The binder covers a patch of a Uma2 family endonuclease from Pseudonocardiaceae where loops, strands and a helix meet. A tryptophan and several prolines offer nonpolar surface, flanked by two glutamates and a basic helical edge.

Target sequence: MAAEVLLPSAWENLVRTWQELDVPEGWRAEIIEERIVMTPPPDTGHNLIADRVHKTLVRAVPDEWAILQTQGVAVPLRSSLLIPDLVVIPRKRLAACEEPGPTPIEHALLAVEITSNSTTNTDRKTKLWSYAHGGVPLYLLLDRFAEGGPETLLYSNPSGGICQDTHRAPFGELVTLPAPFELTIDSGEF

Starting binder, a 118-residue nanobody (VHH): QVQLVESGGGLVQPGGSLRLSCAASGFTLSNSYMIWVRQAPGKGPEWIAYIVGNYPENRDDSTKGRFTISRDNAKNTLYLQMTSLKPEDTALYYCARRILGDKEILYRGPGTQVTVSS

This is the structural model for those sequences.
Amino acid sequence: MAAEVLLPSAWENLVRTWQELDVPEGWRAEIIEERIVMTPPPDTGHNLIADRVHKTLVRAVPDEWAILQTQGVAVPLRSSLLIPDLVVIPRKRLAACEEPGPTPIEHALLAVEITSNSTTNTDRKTKLWSYAHGGVPLYLLLDRFAEGGPETLLYSNPSGGICQDTHRAPFGELVTLPAPFELTIDSGEF
Amino acid sequence: QVQLVESGGGLVQPGGSLRLSCAASGFTLSNSYMIWVRQAPGKGPEWIAYIVGNYPENRDDSTKGRFTISRDNAKNTLYLQMTSLKPEDTALYYCARRILGDKEILYRGPGTQVTVSS
């Protein structure tokens, strides 16, 4: 392919705007369906759930995979750049990236999101849509504020922009991540 | 019951090619952490490559570019395509399923012998 003099795409311009945005310290900025969305730092309840999940993952996740906080993942098909609360990505795929910025979502093996009290049902649907189109094999949603009470949702088997399998359990029940993890998460202390 | 059966080994000249197969039964291979491992006489096991979901990764620099792990989900079969074979590639080759969890468990097959000799 010849060296190209290309005008930036709409997506490339959006990512550039995101990179140059003056974000308040401690806040994070995501791109969700073409819109830059800023959220405040999470509360203690959120952080304690993240801690429990992280510790559980460390028991089984092998050294060749990284467990990352604050790592941006790009879903260009949905004009989205997400920062999951936790994401598991093979180290060699991160090392192969051409330096700073988000990594393509197809590098991820697991994405974990924990809701806040301000998370809308539209936000839940939009993020699920983005992760499904990005093809992440496992998407774990820890919904502290679900209408029927706190619950865990595990979405898997993405195909055609839809996760074909959904497992739902209230907090307090064990949740098993399937292959390749085959790891049980105890939500009893969430 | 979990079974892994390798095939496709044999005697091959240096520079030659072989494709190893690993037929899996008792579990769905497509979602599993699958590995090709080799063990030469008098040496410890060497992890060559693994595949999980749609992510293959070579673990061994000496075979990088020459050996490729792949999978056929319809046949529930794992493959190792080997090219540019060298005498130092002589070993017993086996596939393995890695189960993570709280205690790692490795299920392996009996293996298939690859001998590279002029």

Residues are numbered sequentially along each chain, not by an antibody scheme. Every complex described here is a computed model, and every outcome is a prediction rather than a measurement. Each candidate makes one substitution in the running best, initially the starting binder.

The first candidate is I99L, in CDR3, where the isoleucine rests against target E182. Introduced into the binder, I99L gives a predicted affinity that is severely compromised, and no reliable complex emerges. Leucine is the same size as isoleucine, so the position of the branch may matter, perhaps for the shape of the loop.

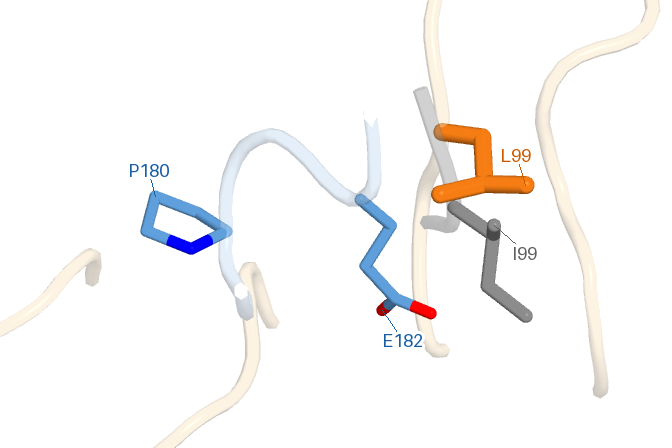
I99L overlaid on the earlier pose near target P180 and E182, with the old side chain gray, the new one orange and target residues blue. Each close-up shows one of several predicted models, with close polar atoms joined by dashes; a bond that most other predictions lack is treated as absent in the text.

Y50E replaces a CDR2 tyrosine that lies against target E64 and hydrogen-bonds to target W65. With Y50E, the modelled affinity falls steeply. The binder has no convincing placement, plausibly because the ring is gone and a negative charge would sit beside E64.

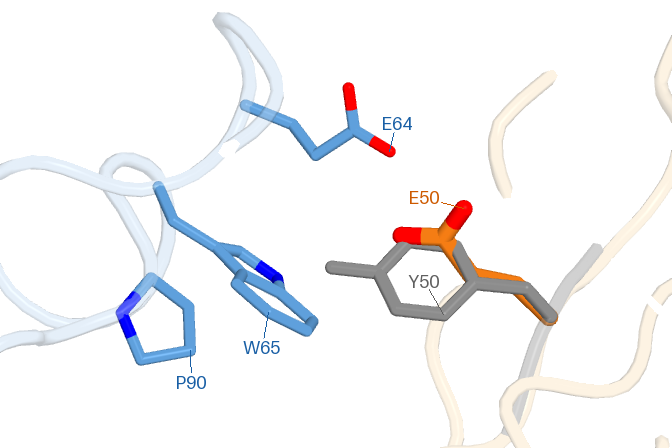
Y50E overlaid on the earlier pose, with target E64, W65 and P90.

I99V shortens the CDR3 isoleucine touching target E182 by one carbon. If I99V is made, the binder is predicted to bind better, and this candidate becomes the running best. Valine keeps the E182 contact. Unlike leucine, it also keeps the branch at the beta carbon, suggesting that a compact, beta-branched residue suits this spot.

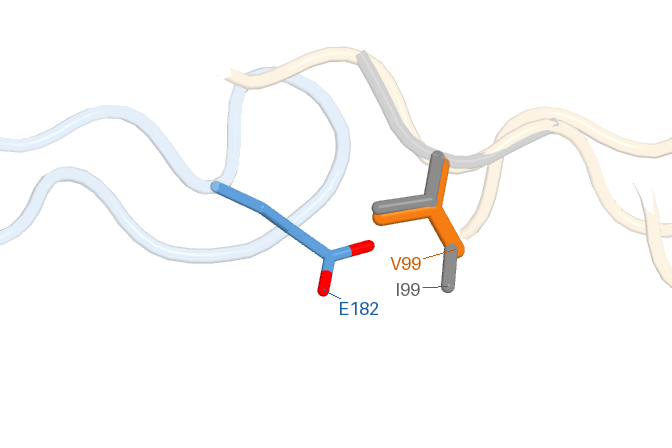
I99V beside target E182.

Y55T puts a small polar residue in place of the CDR2 tyrosine that leans on target P90 and R93. In terms of predicted binding, Y55T is a large step backward from the running best. The complex is left uncertain; threonine probably cannot cover the proline and arginine as the ring does.

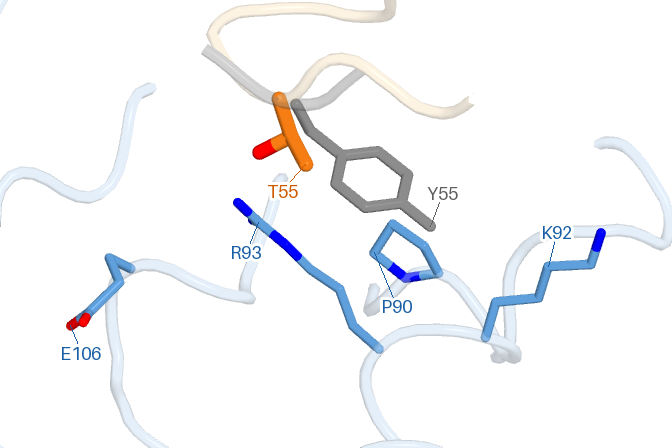
Y55T overlaid on the earlier pose, with target P90, K92 and R93.

S32A removes the hydroxyl from a CDR1 serine that only grazes target A179. Once the S32A variant is considered, binding is expected to increase relative to the running best, so it is carried forward with I99V. Alanine touches A179 just as lightly, and the contacts do not explain the gain.

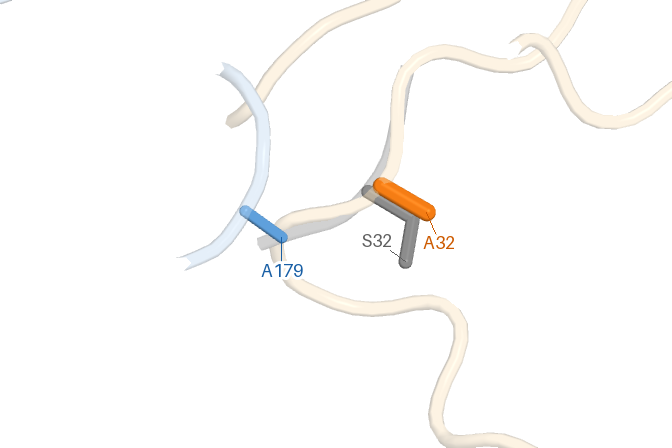
S32A beside target A179.

G101D adds a side chain to the CDR3 glycine whose backbone hydrogen-bonds to that of target F181. G101D appears highly detrimental to predicted binding, and the model settles on no dependable arrangement. Such close backbone pairing may leave no room for aspartate, whose charge would also approach target E182.

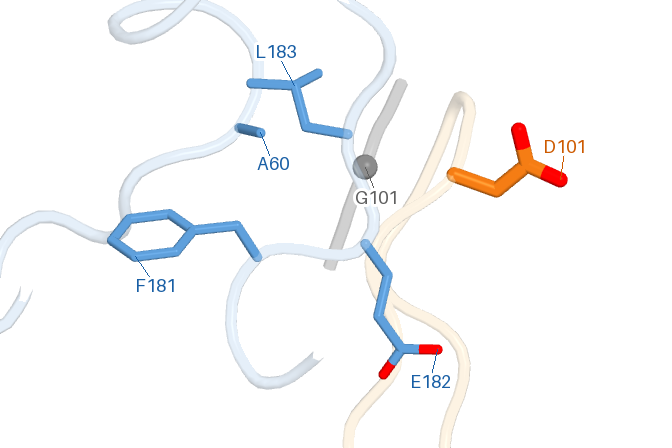
G101D overlaid on the earlier pose, with target A60, F181, E182 and L183.

D102K reverses the charge of the CDR3 aspartate that forms a salt bridge with target R59. Introduced into the binder, it gives a much weaker computed affinity. No trustworthy pose results, likely because attraction to the arginine turns into repulsion.

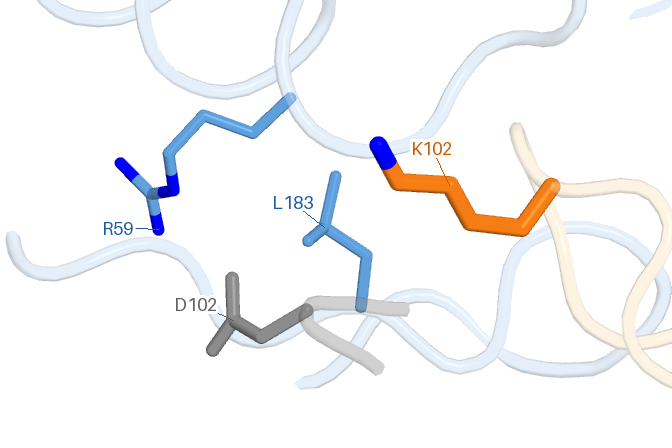
D102K overlaid on the earlier pose, with target R59 and L183.

R98K exchanges one basic residue for another in CDR3, where the arginine makes a salt bridge to target E64. With R98K, predicted affinity drops sharply. The lysine holds no lasting contact with the target, and the backbone bond from binder G101 to target F181 also disappears. Arginine's reach and broad guanidinium group seem to anchor the loop in a way that charge alone cannot.

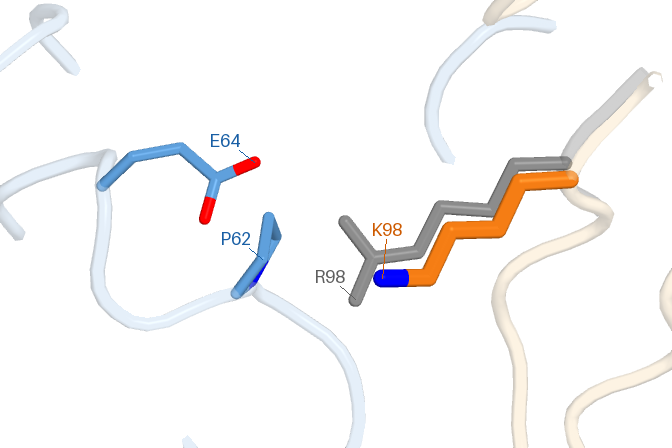
R98K near target P62 and E64.

Y55F takes only the hydroxyl from the CDR2 tyrosine lying on target P90 and R93. If Y55F is made, the binder is expected to bind far worse. Its placement is too uncertain to show why. Since threonine also fares badly, the position may need ring and hydroxyl together, although the tyrosine's contacts include no hydrogen bond to the target.

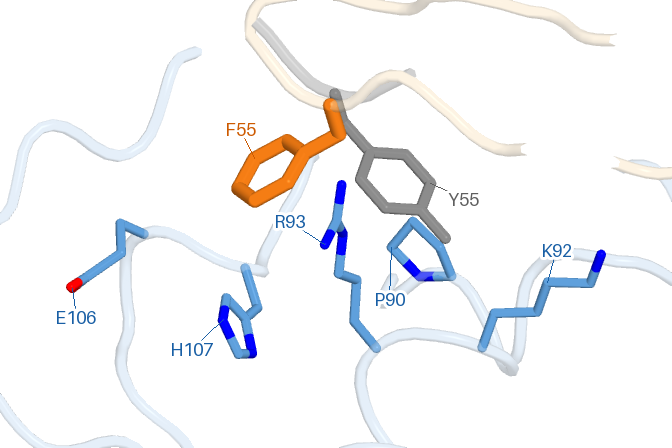
Y55F with target P90, K92, R93, E106 and H107.

A32F puts a large ring on the CDR1 position that brushes target A179. In terms of modelled binding, A32F is a major setback, leaving no credible complex. With serine and alanine both accommodated, a shortage of space is the likely cause.

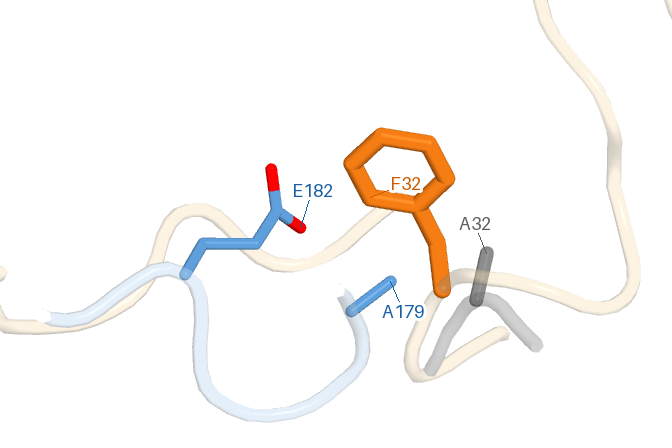
A32F overlaid on the earlier pose, with target A179 and E182.

D102N keeps the shape of the CDR3 aspartate paired with target R59 but removes its charge. For this variant, binding is expected to decrease greatly relative to the running best. The binder again lacks a reliable position. Taken with D102K, this suggests that the negative charge itself matters.

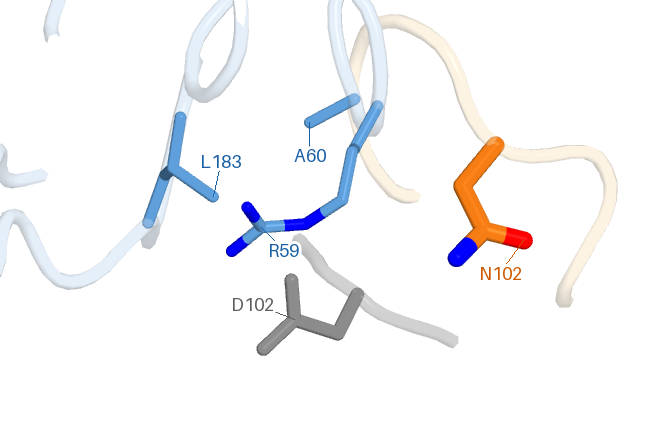
D102N overlaid on the earlier pose, with target R59, A60 and L183.

Y33L changes the CDR1 tyrosine that hydrogen-bonds to target E64 and sits against target W65. Y33L appears detrimental to binding in the prediction. Leucine still touches W65 but cannot bond to E64. Binder R98 also loses its salt bridge to E64, and binder N31 its contact with target A179. Binder Y50, V52 and R59 gain packing against target W65, L109 and E64, respectively, which apparently does not repay the lost polar bonds.

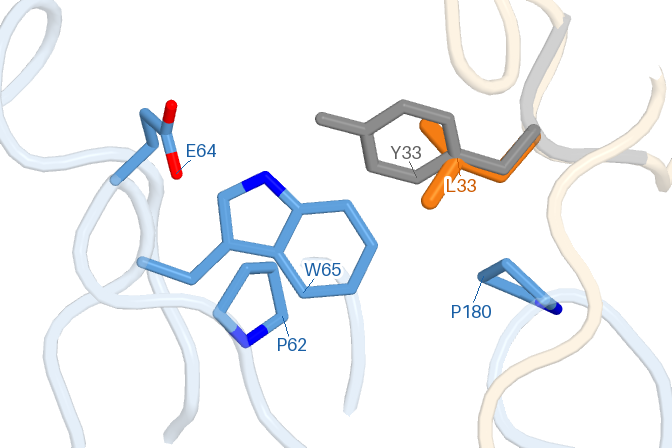
Y33L with target P62, E64, W65 and P180.

E57N replaces the CDR2 glutamate lying along target K92 with a shorter, neutral residue. Introduced into the binder, E57N gives a predicted affinity that is badly compromised, with no well-defined pose. The glutamate makes no modelled salt bridge, but its length and charge may complement the basic edge formed by target K92 and R93.

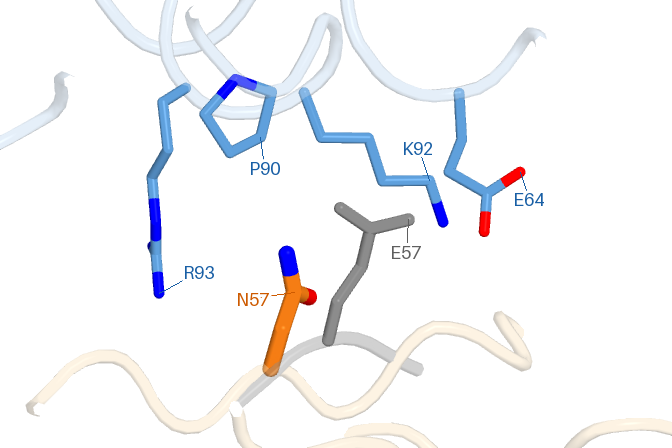
E57N with target E64, P90, K92 and R93.

V99R brings a long, positive side chain to the CDR3 position that rests on target E182. With V99R, computed affinity falls a long way, and the complex cannot be placed with confidence. Although arginine could in principle pair with the glutamate, it lacks a beta branch, as leucine does, which fits the idea that shape governs this position.

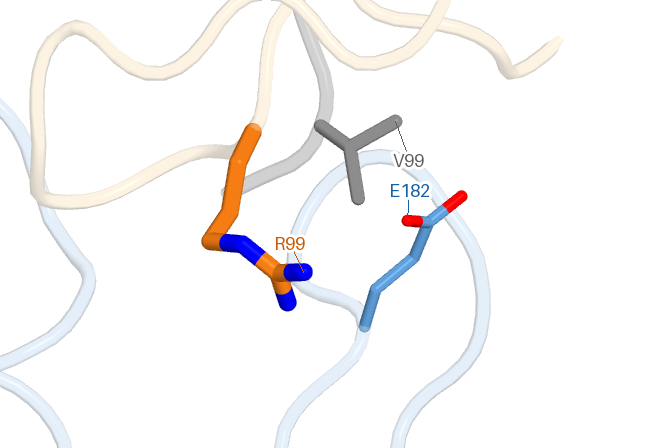
V99R beside target E182.

Y33A cuts the CDR1 tyrosine contacting target E64 and W65 down to a methyl group. If Y33A is made, the binder is predicted to bind much worse. No clear binding mode remains. Alanine probably gives up the W65 packing as well as the hydrogen bond, which would explain why it costs more than leucine.

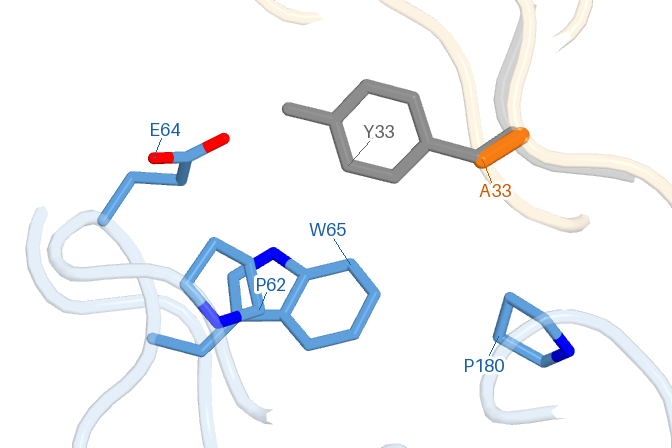
Y33A overlaid on the earlier pose, with target P62, E64, W65 and P180.

E104P places a proline in CDR3, at a glutamate with no persistent target contact. In terms of predicted binding, E104P is an improvement over the running best, and it is kept. The proline makes no steady contact either, but binder D102 now pairs backbone to backbone with target E182, nestles against L183 and hydrogen-bonds to the backbone of T184. Proline may hold the loop in a shape that matches this target strand, and removing a negative charge could also help.

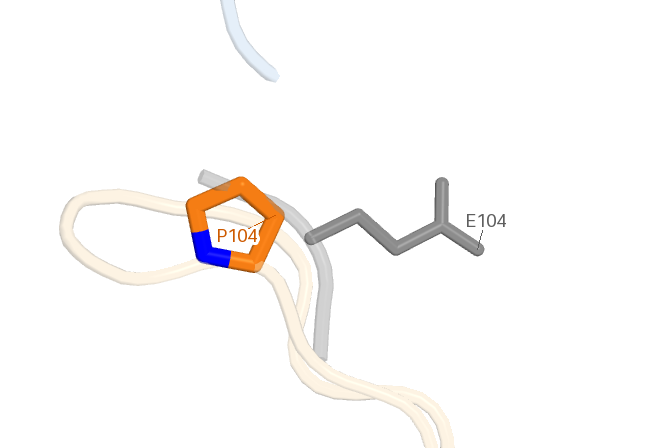
E104P in the binder, with no target residue near enough to be drawn.

R97K substitutes lysine for the CDR3 arginine that forms a salt bridge with target E182. Once R97K is considered, binding is expected to decrease, and the running best stands. Lysine only skims E182, probably because it is too short to maintain the bridge.

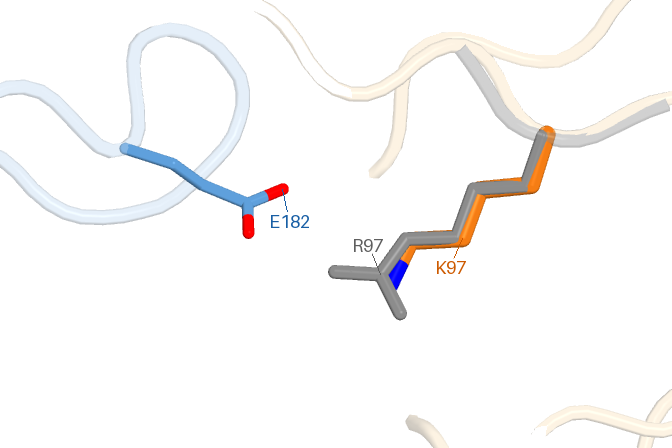
R97K beside target E182.

The best design overall carries S32A, I99V and E104P. It is predicted to bind far better than the starting binder, with moderate confidence in its modelled interface.

Final sequence: QVQLVESGGGLVQPGGSLRLSCAASGFTLSNAYMIWVRQAPGKGPEWIAYIVGNYPENRDDSTKGRFTISRDNAKNTLYLQMTSLKPEDTALYYCARRVLGDKPILYRGPGTQVTVSS

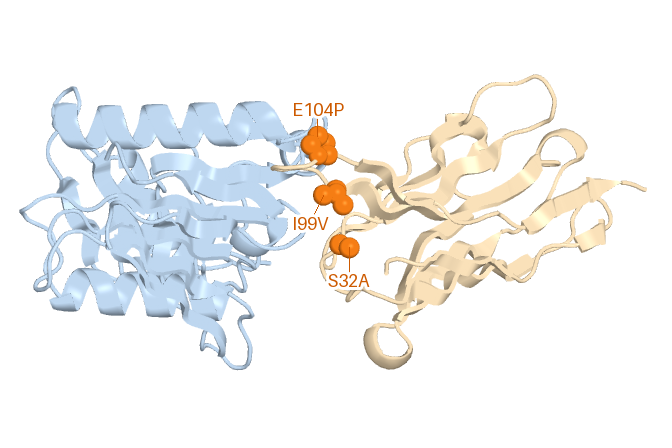
The whole final complex, with the target pale blue, the binder pale orange and the side chains at S32A, I99V and E104P as orange spheres.

The predictions favor a binder that meets both target glutamates with arginines: R97 for target E182, and R98 for target E64, which binder R59 also engages. They favor tyrosines at binder positions 33 and 50, combining packing with hydrogen bonds around target E64 and W65. The basic helical edge is best served by tyrosine at 55 and glutamate at 57. Binder V52 and L100 add nonpolar cover on target W65, though no candidate varies them.

Along target F181 to T184, the models prefer a CDR3 with a small beta-branched residue at 99, glycine at 101, aspartate at 102 and proline at 104. In CDR1, position 32 does best as a small alanine. The changes to avoid are added bulk at 32 or 101, leucine or arginine at 99, an acid at 50, and loss of the acid at 57 or 102. Even conservative exchanges, such as lysine at 97 or 98 and phenylalanine at 55, are predicted to weaken binding on this surface.